A lone cysteine sits among lysines, arginines and hydrophobic residues in the largely helical site examined here, on small ribosomal subunit protein bS20 from Verrucomicrobiota.

Target: MANTKSALKNIRKNKARYLQNRSVSSRLKTLEKKFLSAVEEKNGELAKEISTSLISALDKAQKNNLVHANKVSRKKSRCAQLLGGLSA

Starting nanobody, numbered sequentially along its chain: QVQLVESGGGLVQPGGSLRLSCVDSRSIDLLDMMNWYRQAPGKERELVAALIGETVKMYADSVKGRFTISRDNAKNTVYLQMRDLKPEDTAVYYCNLDSLDDDGDSPWGQGTQVTVSS

Here is the predicted structure of the unmutated complex.
């Protein structure tokens, strides 16, 4: 078929994008779990440290159109709420 | 469909125990927050307990050590186990889902009455 070379290039490009997006999503979930674990242990210093990495990962996911801005904003706000509960 | 139904209230003597139930049929994001509130007559509704995800539990100071929030994922049910109940715990108790998704807000239900005789 006349478009076989173009079709193969598109498949390779789509596979690379999929793998990068999966890596970004997997890191987000990992950071969220670590953050919640630190909050559960009442380790405010660790929770704050992880929250910085989590916010950065959320911003990257938003820039890559993997997470909508409204959901990113809500996740950041929830993280701040949980951190505020530890600072006493 | 989000329909939160509270149950398990009743009349109990001081020092008694009750377990409240809140049925929630929604999928939960790791950072979604299930809350228990209470409202005594003439007072504003106040947050009593919250469960974030499956593990992080937060309590109002007035109930720490006496109330326990938990979740049974197989039944999509969140519980509030209340022990050592006091007259000041008398209120209508409500559960509420604070979802990170916009379209999942649960309206306030009818609540469940807890009355501690005094």
């Amino acid at each position: 078929m006349a478009n076989t070379k173009s079709a193969l290039k598109n498949i390779r490009k789509n596979k690379a994008r999929y793998l990068q997006n999966r890596s970004v999503s997997s890191r987000l979930k990992t950071l969220e779990k670590k953050f919640l674990s630190a909050v559960e242990e009442k380790n405010g210093e660790l929770a704050k440290e992880i929250s910085t990495s989590l916010i950065s990962a959320l911003d990257k996911a938003q820039k890559n159109n993997l997470v909508h801005a409204n959901k990113v904003s809500r996740k950041k706000s929830r993280c701040a709420q949980l951190l505020g509960g530890l600072s006493a | 469909q989000v329909q939160l139904v509270e149950s398990g209230g009743g009349l109990v003597q001081p020092g008694g125990s009750l377990r409240l139930s809140c049925v929630d049929s929604r999928s939960i994001d790791l950072l979604d927050m299930m809350n228990w509130y209470r409202q005594a007559p003439g007072k504003e509704r106040e947050l009593v307990a919250a469960l974030i995800g499956e593990t992080v539990k937060m309590y109002a100071d007035s109930v720490k050590g006496r109330f326990t929030i938990s979740r049974d994922n197989a039944k999509n049910t969140v519980y509030l186990q209340m022990r050592d109940l006091k007259p000041e715990d008398t209120a209508v108790y409500y559960c509420n889902l604070d979802s990170l998704d916009d379209d999942g807000d649960s309206p306030w239900g009818q609540g469940t009455q807890v009355t501690v005789s005094s």

Nothing was measured in the laboratory, and every structure and outcome was computed. Each variant was made from the best design so far and compared with it.

## Variant 1

M33W+D102Y placed aromatic side chains in CDR1 and CDR3 of the starting design, which had no reliable pose to define the old contacts. Predicted affinity was lower, and both changes were dropped. The pose remained uncertain, leaving no structural explanation.

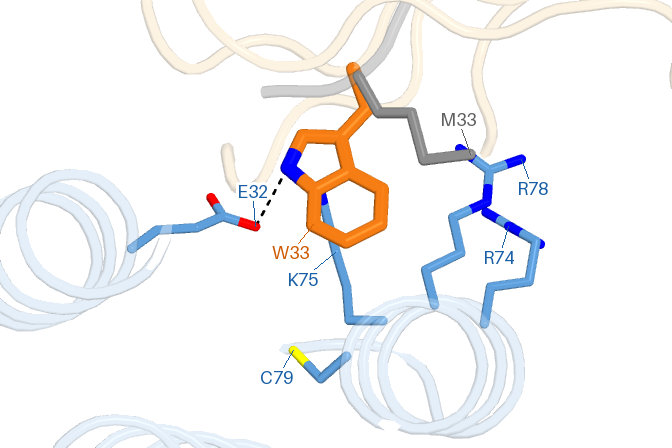
M33W near target E32, R74, K75, R78 and C79, with the old binder laid onto the new pose (old side chain gray, new orange, target residues blue). Here and below, any dashes link polar atoms that lie close in one sampled model; the text goes by what most predictions agree on, which may be fewer bonds.

## Variant 2

L31F+T55R altered CDR1 and CDR2, again at residues without defined contacts. Predicted affinity was higher, and both changes were kept. A credible pose emerged, with F31 packed against target E32, F35, L36, K75, R78 and C79 and its backbone hydrogen-bonded to R78. Binder R55 formed a salt bridge with target E40. A ring lodged between helices and a complementary charge could each have helped, but they were not tested separately.

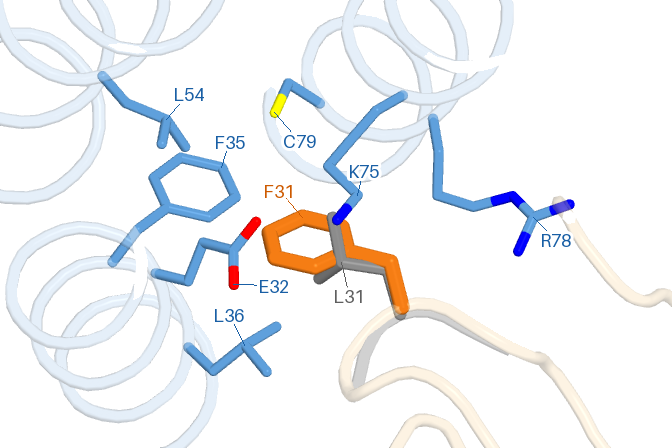
L31F with target E32, F35, L36, L54, K75, R78 and C79.

## Variant 3

L100T replaced a CDR3 leucine that lay against target K71, R74 and K75 and made a backbone hydrogen bond to R74. The change raised predicted affinity and was carried forward. T100 kept the packing without that bond, and binder F31 now also reached target L54. A smaller, polar residue may have suited these charged neighbors and let the ring settle deeper.

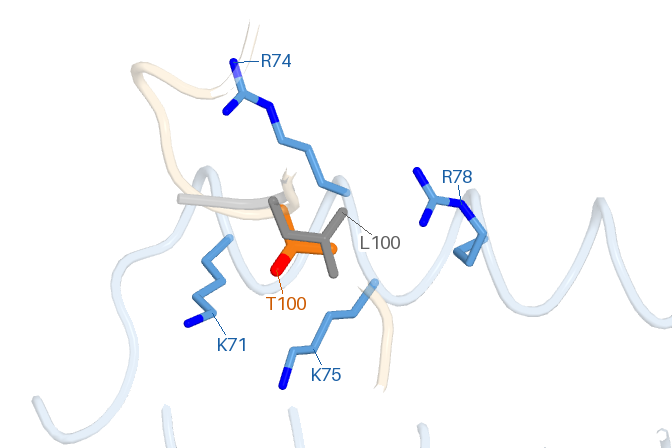
L100T with target K71, R74, K75 and R78.

## Variant 4

M33T shortened a CDR1 residue that only grazed target R78 and Q81. Predicted affinity was far lower, and methionine stayed. No reliable pose remained. Such light contacts did not explain the loss, although methionine may have supported the loop carrying F31.

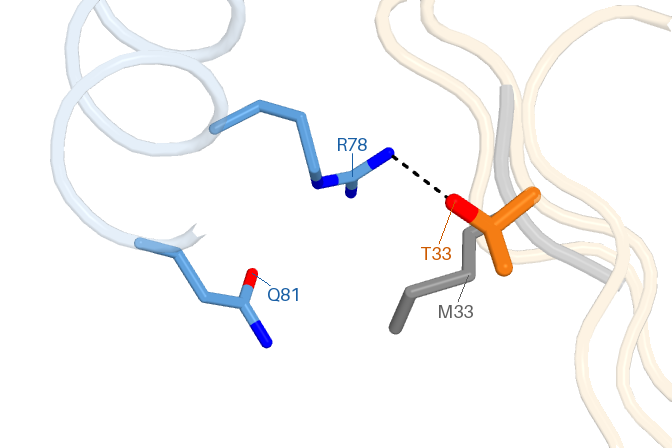
M33T with target R78 and Q81.

## Variant 5

D29W+M33Y changed two CDR1 residues. D29 had formed salt bridges with target K71 and K75 while lying near the like-charged E32, and M33 had brushed R78 and Q81. The pair gave much lower predicted affinity and was discarded. The pose became uncertain, possibly through lost charge pairing, crowding by the rings, or both.

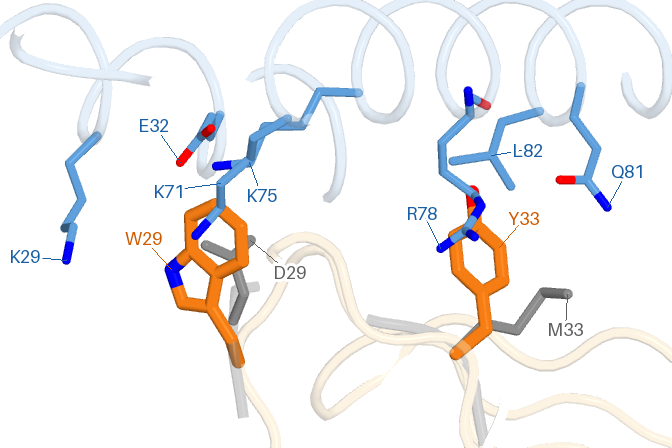
D29W+M33Y laid onto the earlier pose, with target K29, E32, K71, K75, R78, Q81 and L82.

## Variant 6

S99N+D101R fell in CDR3, where S99 had lightly contacted target R74, and D101 had paired with K71 and bonded to R74 through the backbone. Predicted affinity was lower, so neither was retained. Both new residues made backbone hydrogen bonds to R74, but the K71 salt bridge disappeared, as did the packing of binder T100 on R74. Reversing a charge beside basic target residues was a plausible cause.

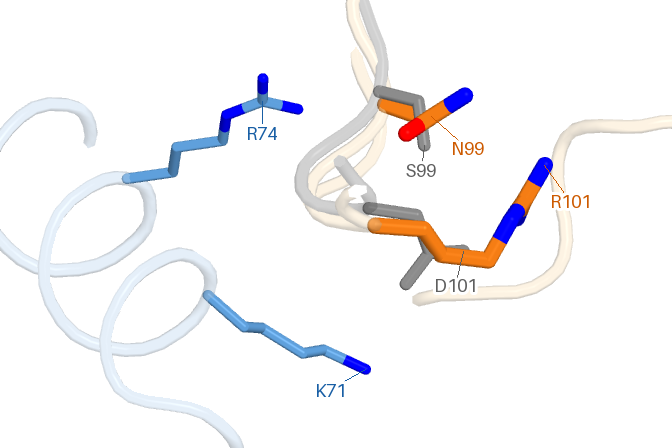
S99N+D101R with target K71 and R74.

## Variant 7

L30P+K57T replaced a CDR1 leucine resting on target K33 and a CDR2 lysine with no consistent contact. This variant had higher predicted affinity and became the best design so far. P30 lay against target K29, E32 and K33, while T57 also made no lasting contact.

Elsewhere, binder I52 gained packing on L36, T100 a hydrogen bond to K75, and D103 one to N70. Binder D29 and T100 lost their links to K71, and R55 its hydrogen bond to S37. Proline may have stiffened CDR1 in a useful shape, though its effect was not isolated.

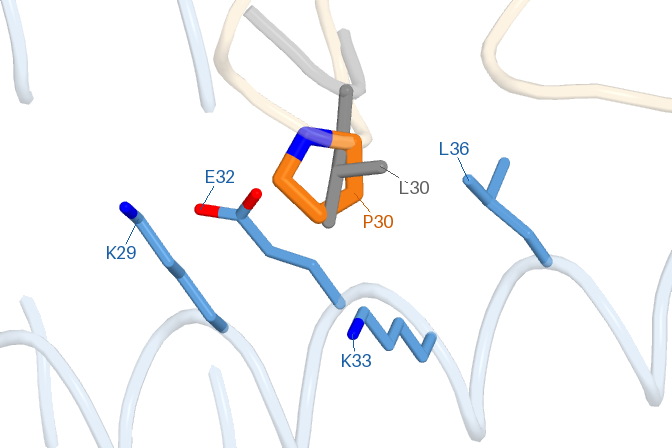
L30P with target K29, E32, K33 and L36.

## Variant 8

V56E+D103E changed a CDR2 valine packed against target L36, V39 and E40, and a CDR3 aspartate bonded to N70 and salt-bridged to R74. Predicted affinity fell sharply, and the pair was rejected. No dependable pose was found. A carboxylate at position 56 would probably be unfavorable beside hydrophobic residues and the acidic E40, but D103E may also have contributed.

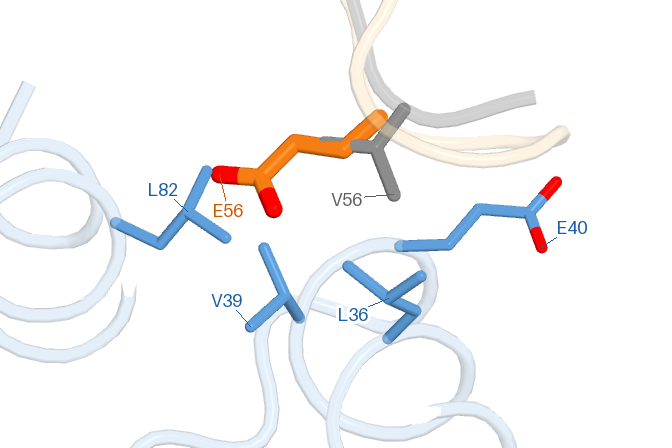
V56E laid onto the earlier pose, with target L36, V39, E40 and L82.

## Variant 9

I52V+D105N trimmed a CDR2 isoleucine touching target L36 and L82 and neutralized a CDR3 aspartate with no persistent contact. Predicted affinity was higher, and both changes were adopted. V52 kept the leucine contacts, and N105 did not engage the target. Binder M58 gained packing on L82 and D102 a salt bridge with R74, while D103 lost its bond to N70. The smaller valine may have allowed a closer fit, although the two changes could not be separated.

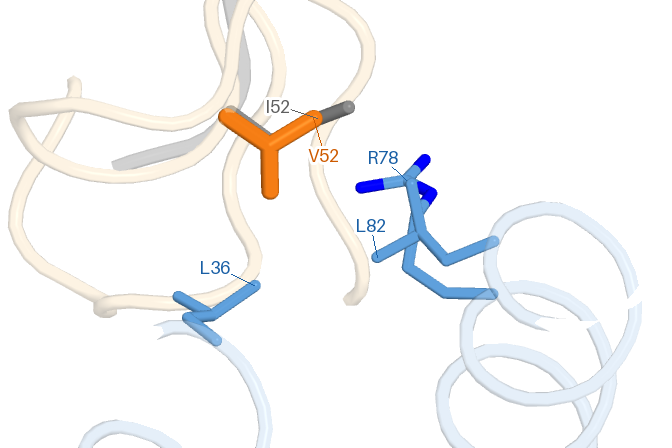
I52V with target L36, R78 and L82.

## Variant 10

F31R+V56L replaced the CDR1 ring seated among target E32, F35, L36, L54, K75, R78 and C79, and the CDR2 valine on L36, V39 and E40. The result was far lower predicted affinity, and both were set aside. The pose was no longer reliable. Arginine would have brought positive charge into a partly hydrophobic pocket edged by K75 and R78, and leucine may have fitted poorly too.

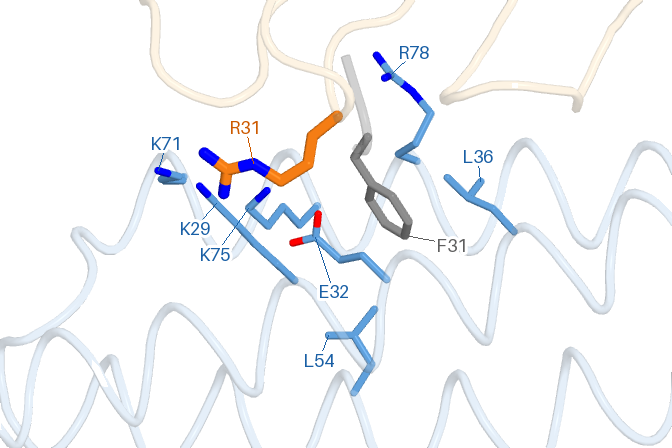
F31R laid onto the earlier pose, with target K29, E32, L36, L54, K71, K75 and R78.

## Variant 11

F31M+S99T exchanged the same ring for a flexible hydrophobic chain and altered the CDR3 serine that skimmed target R74. Predicted affinity was much lower, and neither change was kept. M31 held on to E32, F35, L36 and R78 but not L54, K75 or C79. T99 still only skimmed R74, and binder D102 lost its salt bridge there. Incomplete filling of the pocket seemed the likelier cause.

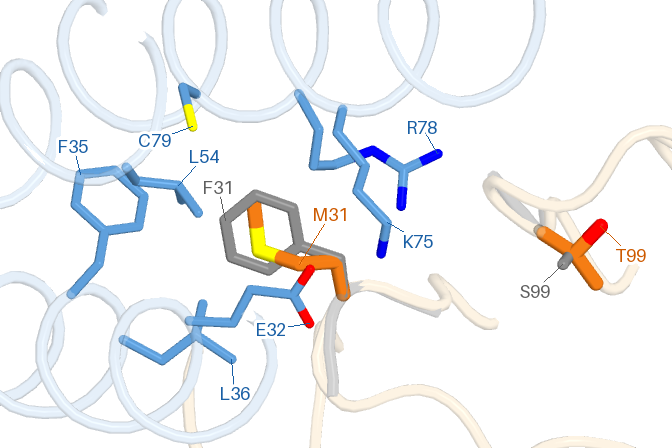
F31M+S99T with target E32, F35, L36, L54, K75, R78 and C79.

## Variant 12

V56M+T100Q lengthened two residues. V56 had contacted target L36, V39 and E40, while T100 had packed on R74 and K75 and hydrogen-bonded to K75. A large drop in predicted affinity ruled the pair out. M56 touched V39 and L82 but left L36 and E40. Q100 kept its packing and made hydrogen bonds involving the backbone at R74 and K75, and the R74 salt bridge passed from binder D102 to D103. The longer side chains may have displaced both loops.

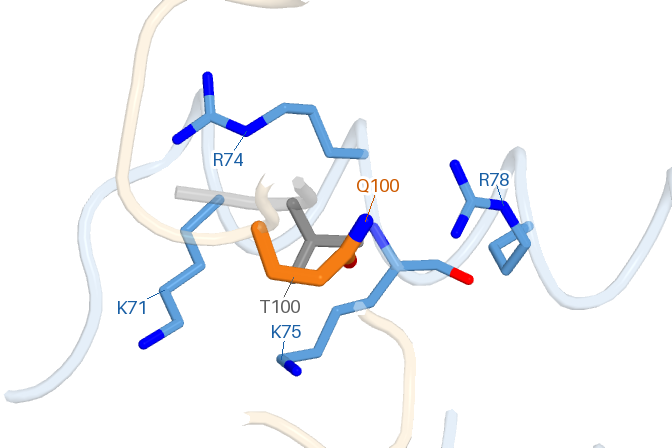
T100Q with target K71, R74, K75 and R78.

## Variant 13

G53R added a long, charged side chain to CDR2, where glycine had just reached target L36. Predicted affinity was far lower, so glycine remained. R53 found no stable partner, and binder D102 lost its salt bridge with R74. The loop may have needed glycine's small size or backbone flexibility.

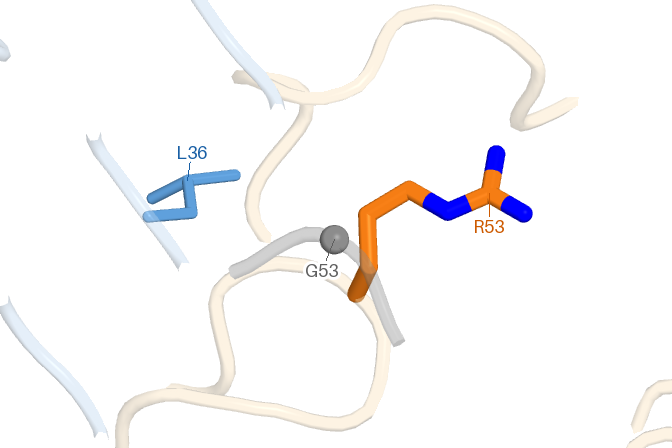
G53R with target L36.

## Variant 14

D102E extended the CDR3 aspartate paired with target R74 by one methylene group. This lowered predicted affinity and was not retained. E102 packed against and hydrogen-bonded to target H68, with a backbone bond to R74 but no salt bridge. Side-chain length apparently mattered even with the charge preserved.

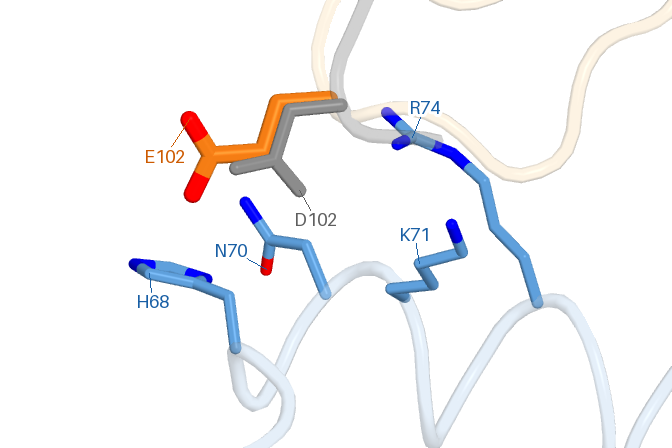
D102E with target H68, N70, K71 and R74.

## Variant 15

D98Q neutralized and lengthened the CDR3 residue that formed a salt bridge with target R78. Predicted affinity was lower, and aspartate was kept. Q98 made only marginal contact with R78, suggesting that the charge pair had been useful.

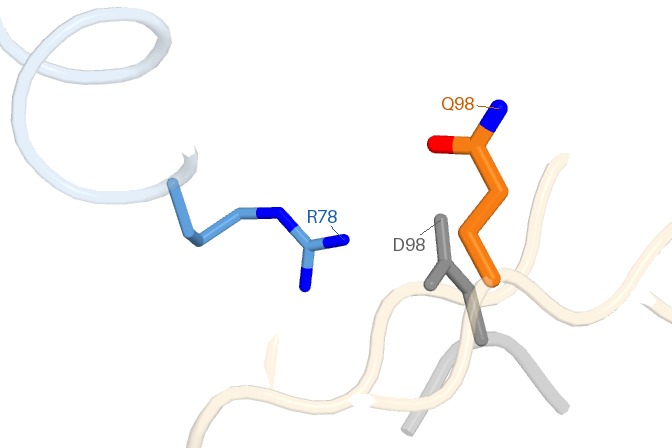
D98Q with target R78.

## Variant 16

S99D+T100K introduced opposite charges into CDR3, where S99 had brushed target R74 and T100 had lain against R74 and K75, hydrogen-bonding to the latter. Predicted affinity was much lower, and both changes were discarded. No trustworthy pose remained. Repulsion between K100 and those basic residues was plausible, but an effect of S99D could not be excluded.

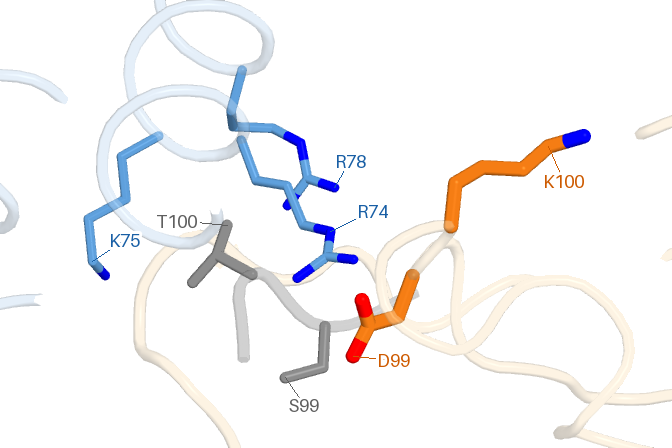
S99D+T100K laid onto the earlier pose, with target R74, K75 and R78.

## Best design and target preferences

Variant 9 was the best overall, carrying L30P+L31F+I52V+T55R+K57T+L100T+D105N. Its predicted affinity was far higher than that of the starting design, and its interface was modelled with confidence.

Final sequence: QVQLVESGGGLVQPGGSLRLSCVDSRSIDPFDMMNWYRQAPGKERELVAALVGERVTMYADSVKGRFTISRDNAKNTVYLQMRDLKPEDTAVYYCNLDSTDDDGNSPWGQGTQVTVSS

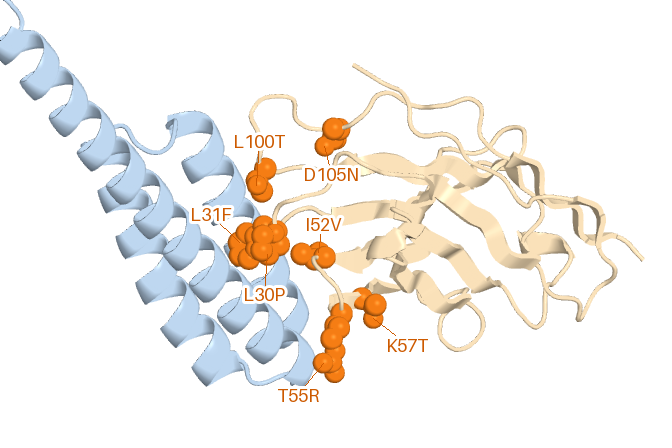
The whole final complex, with the target pale blue, the binder pale orange and side chains differing from the start as orange spheres.

The predictions favored phenylalanine at binder position 31, filling the pocket around target F35, L36, L54 and C79, with P30 beside it and M33 against R78. In CDR2 they favored compact valines at 52 and 56 on the patch formed by target L36, V39 and L82, supported by M58, with glycine at 53 and R55 opposite E40. The basic face was best matched by short acidic side chains, pairing binder D29 with K75, D98 with R78 and D102 with R74, alongside a small, polar T100.

The predictions disfavored replacing F31 or M33, enlarging residues 53 or 56, lengthening or neutralizing the paired aspartates, and adding positive charge at 100 or 101. Several of these preferences rested on paired changes and were less certain than those tested alone.